# Antibody substitutions against a DUF465 protein

The target is a DUF465 domain-containing protein from a Magnetococcales bacterium, possibly just one domain of it: MGINHAVNEELLENNYQYKKLHEEHSAAERALKEESLRPAVDTSKIAQLKRRKLQLADKMKSIDAAF

The starting binder is an antibody Fv: VH: EVQLVESGGGLVKPGGSLRLSCAASGFTFSDSRMHWVRQAPGKGLEWVSSINKGGDIAYYADSVKGRFTISRDNSGNSLFLQMNSLRVEDTAVYYCARENRYYRSSGTTTVEINWGQGTLVTVSS VL: QSVLTQTPSASGTPGQRVTISCSGSRSNPGSKVFYWFQQFPGAAPQLLIYRTKPASSGVPARFSGSKSDTSASLAISGLRSEDEAHYYCAAIDFNRFRMVFGGGTKVTVL

Predicted complex (target, then binder):
Amino acid sequence: MGINHAVNEELLENNYQYKKLHEEHSAAERALKEESLRPAVDTSKIAQLKRRKLQLADKMKSIDAAF
Amino acid sequence: EVQLVESGGGLVKPGGSLRLSCAASGFTFSDSRMHWVRQAPGKGLEWVSSINKGGDIAYYADSVKGRFTISRDNSGNSLFLQMNSLRVEDTAVYYCARENRYYRSSGTTTVEINWGQGTLVTVSS
Amino acid sequence: QSVLTQTPSASGTPGQRVTISCSGSRSNPGSKVFYWFQQFPGAAPQLLIYRTKPASSGVPARFSGSKSDTSASLAISGLRSEDEAHYYCAAIDFNRFRMVFGGGTKVTVL
Repeated sequence: MGINHAVNEELLENNYQYKKLHEEHSAAERALKEESLRPAVDTSKIAQLKRRKLQLADKMKSIDAAF
Repeated sequence: EVQLVESGGGLVKPGGSLRLSCAASGFTFSDSRMHWVRQAPGKGLEWVSSINKGGDIAYYADSVKGRFTISRDNSGNSLFLQMNSLRVEDTAVYYCARENRYYRSSGTTTVEINWGQGTLVTVSS
Repeated sequence: QSVLTQTPSASGTPGQRVTISCSGSRSNPGSKVFYWFQQFPGAAPQLLIYRTKPASSGVPARFSGSKSDTSASLAISGLRSEDEAHYYCAAIDFNRFRMVFGGGTKVTVL
């Protein structure tokens, strides 16, 4: 059995909904990194971004499971 | 060695029912997507149905939707096709097919597809 | 419903290159991942090509694939008598998770 990638590359290439979710997840991850590096971190925004990343990852997992 | 053995084919009258089985061995059954593909005598391959690894989501060709039901028993390493309201045009050899995908760290996907030898279903008056 | 159209037959002499085409409808552009299967008489099909490359090390390197937006081709370079078989293209719709086969191409070695 080969190594399973956390992101399903075939879905990323060929499934419109999965691709959009991945783009949103990547954007949330960049926003989280940027806020975490600020001198005065907004902890409420950090929590919000972490929740959004989890929600997006869960939707992507649901599409992967249906496949 | 991957093995898939179909059974349950036979002769049935139009409107009748049959249940096909596929016994799997030589791999972790619950890691694979499973398919039924049929081939009418002298004709090409036709996709019939697919089922996800967990067995909770199924897909059907329009020609069989509402009449056929795919299912799997992961603890018993078995795939099934319940065929109701059979028609003459359902006459075919029915193949069980396994599909496994491996995603390499390089981003390369490897696909394995294995087939059984098929079971003949004949729908005739 | 999606349709894949294949040339019905192709032939060549040993050593020649044979190309088989498979074309889909523009109304279903999401089904761009193509497969090729080989089927000998009386036997089950076997996966030959995934996308553009042999699916496993057991598939001879003389088999290759190519694709464009809605179509795919299978090429057999250095045709051999054991290549005489039916060849089917297939595609998966990764949005609806449905599958479709082409009508098949009979390759004859002269």

The site joins two stretches of the target. One runs from H5 to Y16 and includes the acidic E9, E10 and E13. The other is the hydrophobic C-terminal end, with I63, A65, A66 and F67.

Numbering is sequential along each chain. Antibody residues are marked heavy or light, and unmarked residues are the target's. Every structure and ranking here is computed, and none has been measured.

## The heavy-chain loops and the C-terminus

The first mutant combines heavy Y59K, heavy T109H and light P29K, and ranks far worse than the start. Heavy Y59 originally hydrogen-bonds to the A66 backbone, heavy T109 packs against E10, and light P29 grazes Y16. The mutant has no reliable pose, so the damage cannot be located.

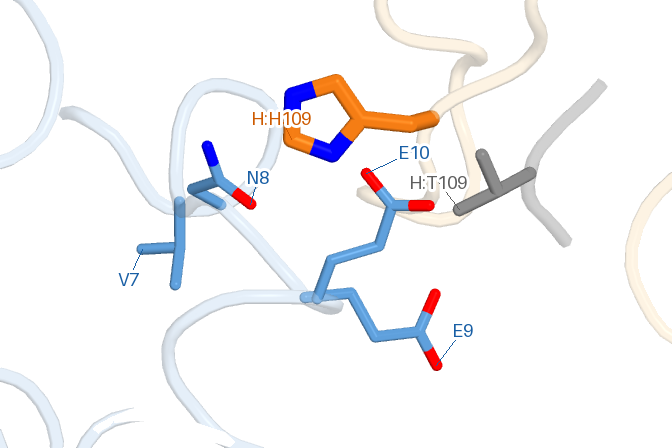
Heavy T109H near target V7, N8, E9 and E10, with the old side chain gray, the new one orange and target residues blue. Here and below, any dashes link polar atoms that lie close in one sampled model; the text goes by what most predictions agree on, which may be fewer bonds.

Heavy R33M with heavy R104Y ranks worse. Methionine still lies against F67, and heavy 104 has no lasting contact either way, but light F97 loses L11 and A66. Arginine's charge may suit the target's terminal carboxylate, though this pair cannot establish that.

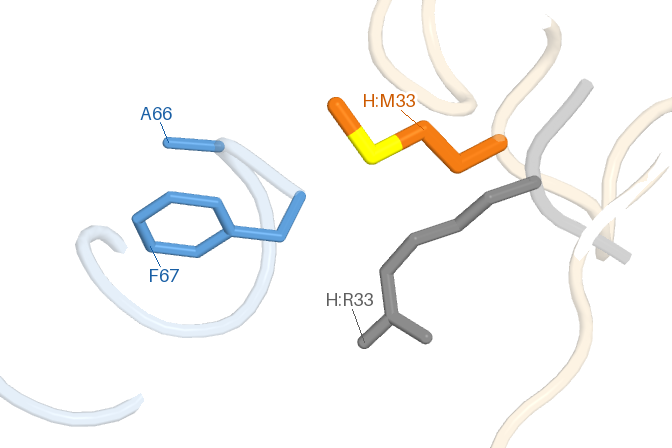
Heavy R33M beside target A66 and F67.

## The light chain around E10 and F67

Light Y50K plus light I92T ranks better and becomes the best design so far. In CDR-L3, threonine settles against F67, which isoleucine only brushed. The framework lysine gives up tyrosine's hydrogen bond to E10, and the bridge from light R51 to E13 also disappears. Closer packing on F67 may outweigh those losses.

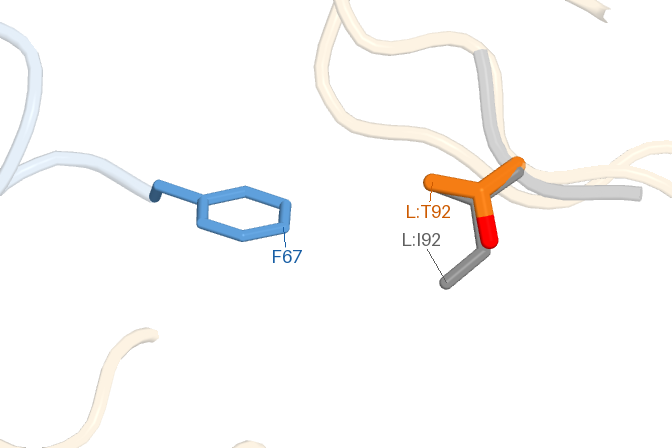
Light I92T beside target F67.

Adding heavy Y102F, heavy T109S and light F94Y gives a worse ranking. Heavy 102 stays off the target, and light Y94 keeps phenylalanine's contacts with E10, N14, N15 and F67. Serine, lacking threonine's methyl, only skims E9 and E10. That looser fit could be the cost, as could the tyrosine hydroxyl near hydrophobic surface.

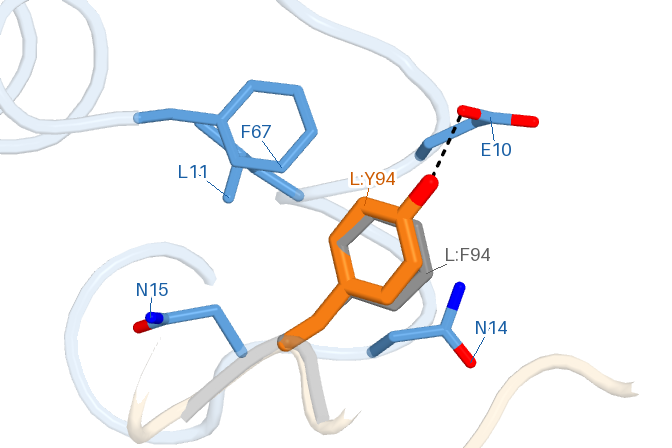
Light F94Y among target E10, L11, N14, N15 and F67.

The mutant with light F94M and light F97L ranks far worse, with no trustworthy pose. Both phenylalanines were touching F67, and light F97 also covered L11 and A66. Their broad, rigid rings probably fill this patch better than aliphatic side chains do.

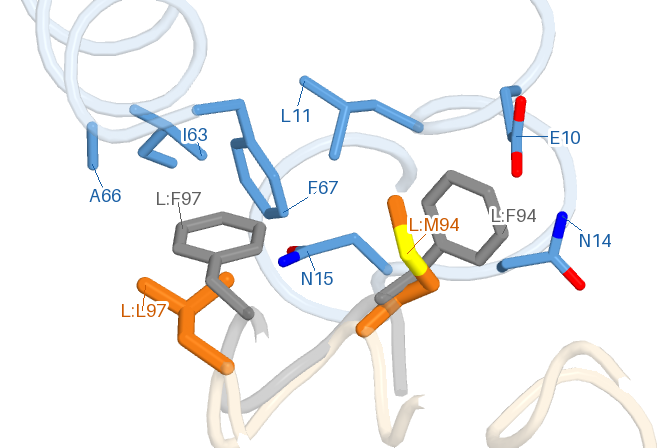
Light F94M and F97L with target E10, L11, N14, N15, I63, A66 and F67.

Heavy I57V, light K32L and the reversion light K50Y together rank better, and all are carried forward. Valine holds isoleucine's contact with A66, while leucine drops lysine's faint touch on N14. Light Y50 regains its hydrogen bond to E10, light R51 bridges to E13 again, and light V33 meets N14. These polar bonds plausibly help, and the earlier lysine at light 50 was evidently not essential.

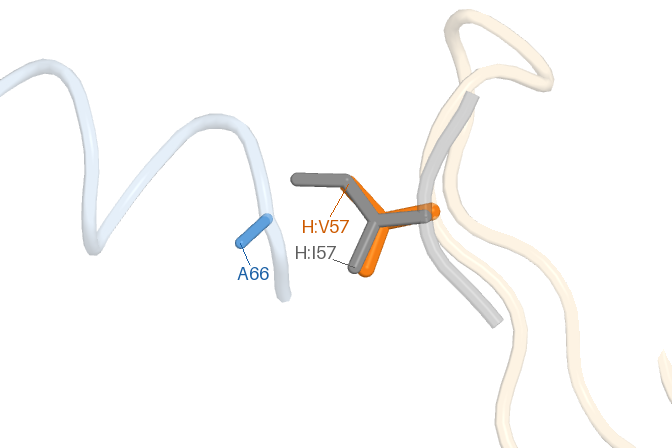
Heavy I57V beside target A66.

With heavy R33G, light T92I and light F94Y, the design ranks far worse and yields no dependable pose. All three original residues border F67. Glycine removes a whole side chain there, and the other substitutions may compound the disturbance.

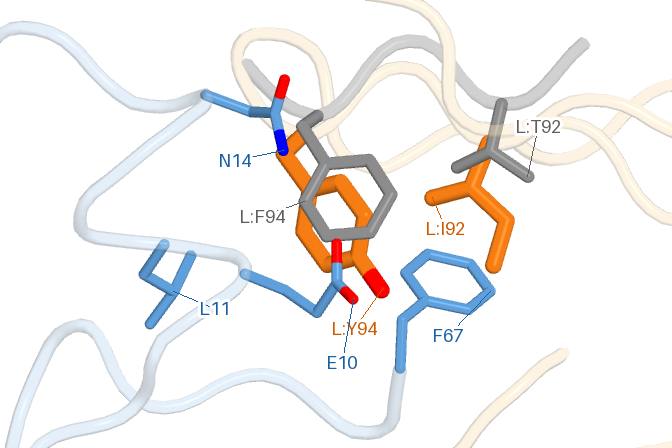
Light F94Y and T92I near target E10, L11, N14 and F67.

## The N-terminal stretch and its surroundings

Heavy Y103Q with light R98T ranks better and takes over as the best design so far. In CDR-H3, tyrosine was resting on E10, whereas glutamine lies against E9 and hydrogen-bonds to the V7 and E9 backbone. Light Y50 now packs against E10 too. A flexible amide suits exposed backbone, making it the likelier contributor, although light R98T could act without touching the target.

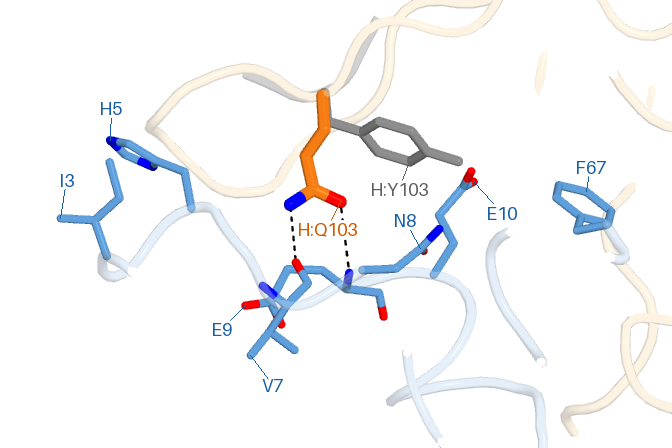
Heavy Y103Q with target I3, H5, V7, N8, E9, E10 and F67.

Light N28V and light G30N leave the ranking about the same, so neither is kept. Valine loses a glancing contact with Y16, and asparagine brushes E13 and N14 as glycine did. These CDR-L1 positions seem peripheral.

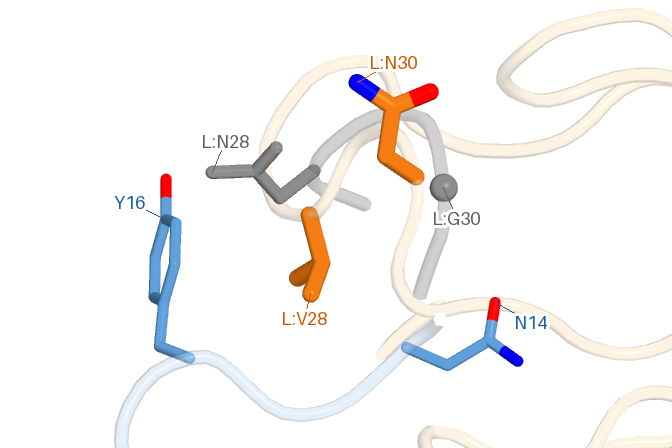
Light G30N and N28V near target N14 and Y16.

## The edges of the F67 patch

A mutant carrying heavy R33M, heavy V57L and light S31Y ranks worse. In the best design so far, heavy R33 both packs against F67 and hydrogen-bonds to its backbone. Methionine can only pack. Leucine sits more loosely on A66 than valine, and tyrosine's firmer contact with N14 apparently fails to compensate.

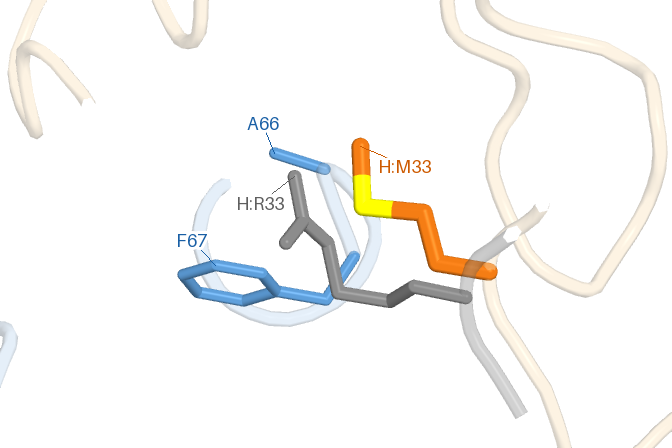
Heavy R33M next to target A66 and F67.

Heavy R33A, light N28D and light F94M also rank worse together. Alanine no longer reaches F67, and aspartate loses the slight touch on Y16. Methionine keeps most of light F94's contacts but misses L11. The arginine is again a suspect, though not the only one.

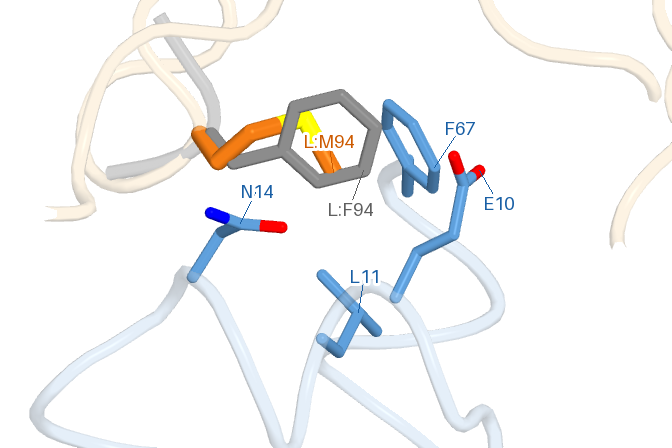
Light F94M among target E10, L11, N14 and F67.

## Polar contacts across the site

Heavy T109V with light N28S makes little difference to the ranking and is not retained. Valine matches threonine's shape and stays against E10 without the hydrogen bond, while serine leaves Y16. Shape may matter more than the hydroxyl at heavy 109, which would fit the earlier serine result there.

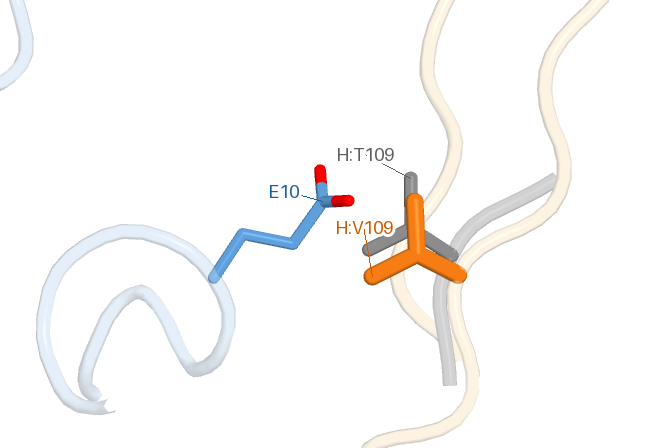
Heavy T109V beside target E10.

The combination of heavy N52D, heavy R101S and light G30A ranks far worse, and its pose is uncertain. Heavy N52 was bonded to the A65 backbone, heavy R101 paired with E10 while touching F67, and light G30 was marginal. Removing a positive charge and adding a negative one probably suits this acidic site poorly.

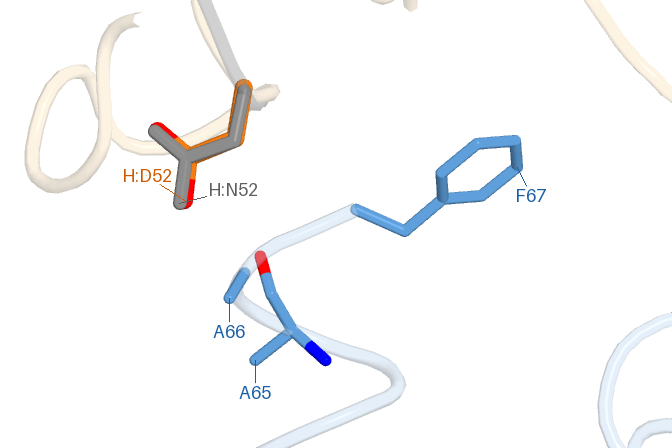
Heavy N52D, laid onto the earlier design's pose, near target A65, A66 and F67.

The ranking hardly moves with heavy G107Y and light R51L, which are not kept. Tyrosine loses glycine's slight contact with E9, and leucine abandons the salt bridges to E10 and E13. Those bridges look dispensable, perhaps because water competes well for exposed charges.

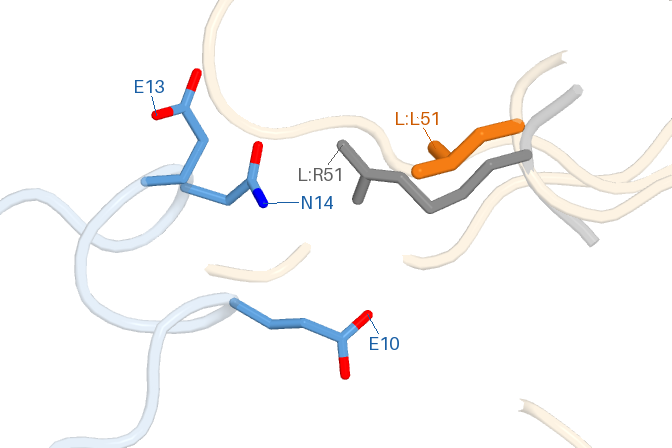
Light R51L near target E10, E13 and N14.

Heavy N52Q plus heavy Q103R ranks worse. The longer amide at heavy 52 loses its bond to A65 and only grazes the C-terminal residues. Arginine rests on N8 instead of bonding to the V7 and E9 backbone. Both positions seem to need a particular reach, and positive charge alone appears insufficient.

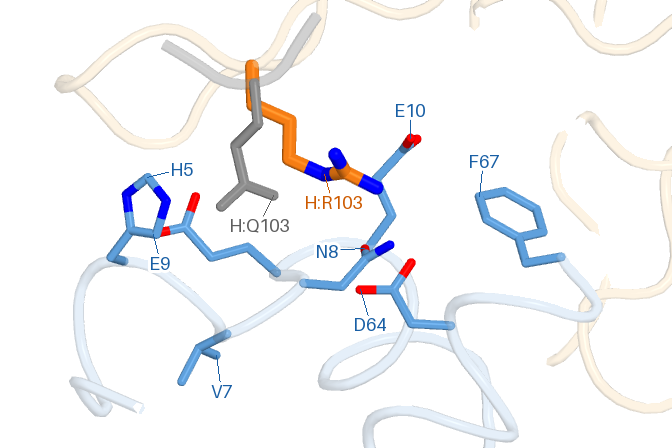
Heavy Q103R with target H5, V7, N8, E9, E10, D64 and F67.

## The Y16 and F67 sides of the site

Light V33F with light N95L ranks far worse. Phenylalanine presses against E10, E13 and N14, where valine made little contact. Leucine touches N15 but cannot reproduce asparagine's hydrogen bonds to the N14 and Y16 backbone. Those lost bonds are a likely cause, though the bulky ring may also shift the fit.

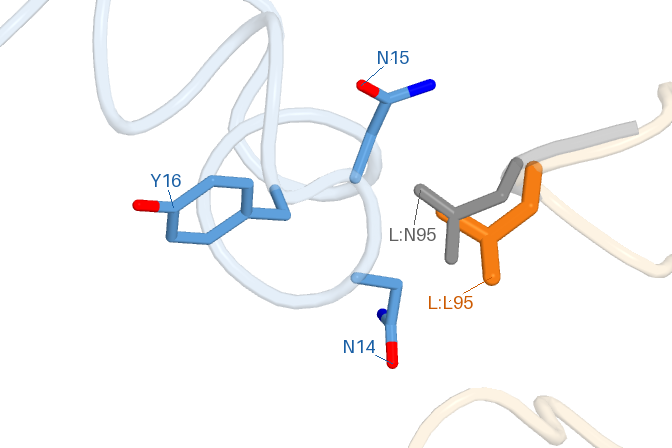
Light N95L beside target N14, N15 and Y16.

Heavy R33F and heavy V57P rank far worse, leaving no credible pose. Phenylalanine cannot supply arginine's hydrogen bond to F67, and proline may distort CDR-H2 where valine met A66.

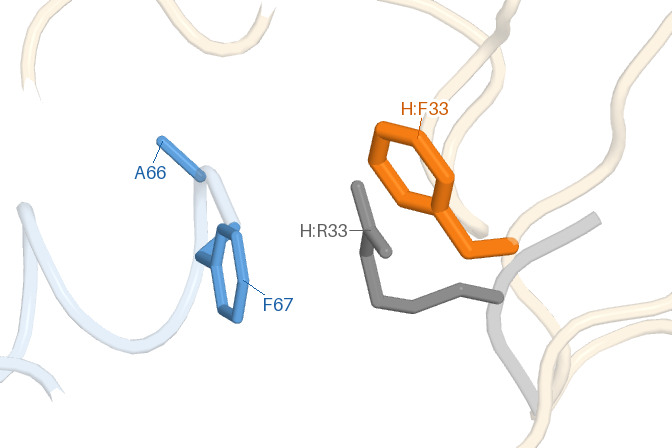
Heavy R33F near target A66 and F67.

## What this target wants

The best design overall carries heavy I57V and Y103Q with light K32L, I92T and R98T. It ranks far better than the start and has a confidently predicted interface: VH: EVQLVESGGGLVKPGGSLRLSCAASGFTFSDSRMHWVRQAPGKGLEWVSSINKGGDVAYYADSVKGRFTISRDNSGNSLFLQMNSLRVEDTAVYYCARENRYQRSSGTTTVEINWGQGTLVTVSS VL: QSVLTQTPSASGTPGQRVTISCSGSRSNPGSLVFYWFQQFPGAAPQLLIYRTKPASSGVPARFSGSKSDTSASLAISGLRSEDEAHYYCAATDFNRFTMVFGGGTKVTVL

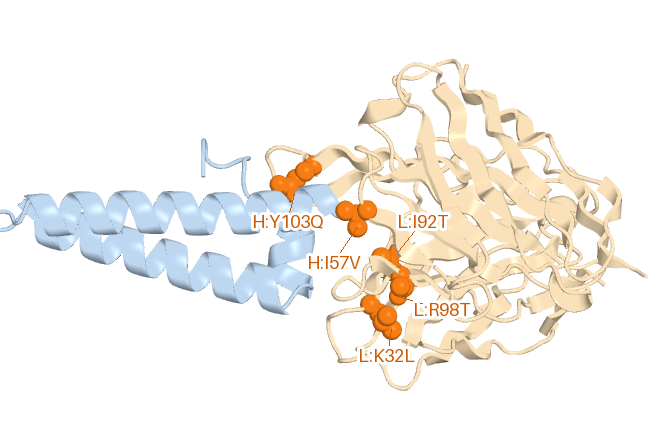
The final complex, with the target pale blue, the binder pale orange and side chains that differ from the start as orange spheres.

Substitutions always came in groups, so individual preferences are inferred. The predictions favor aromatic rings at light F94 and F97 over the L11, I63, A66 and F67 patch, with compact residues nearby at heavy V57 and light T92. They also favor arginine at heavy 33, since every mutant replacing it ranks worse.

Around that patch, they favor polar side chains that reach the target's backbone: heavy N52 to A65, heavy Y59 to A66, heavy Q103 to V7 and E9, and light N95 to N14 and Y16. E10 is best served by heavy R101, light Y50 and a branched threonine or valine at heavy 109.

Light 28, 30 and 51 and heavy 107 look tolerant. The predictions argue against replacing both CDR-L3 rings, making the interface more acidic, or trading backbone hydrogen bonds for hydrophobic bulk.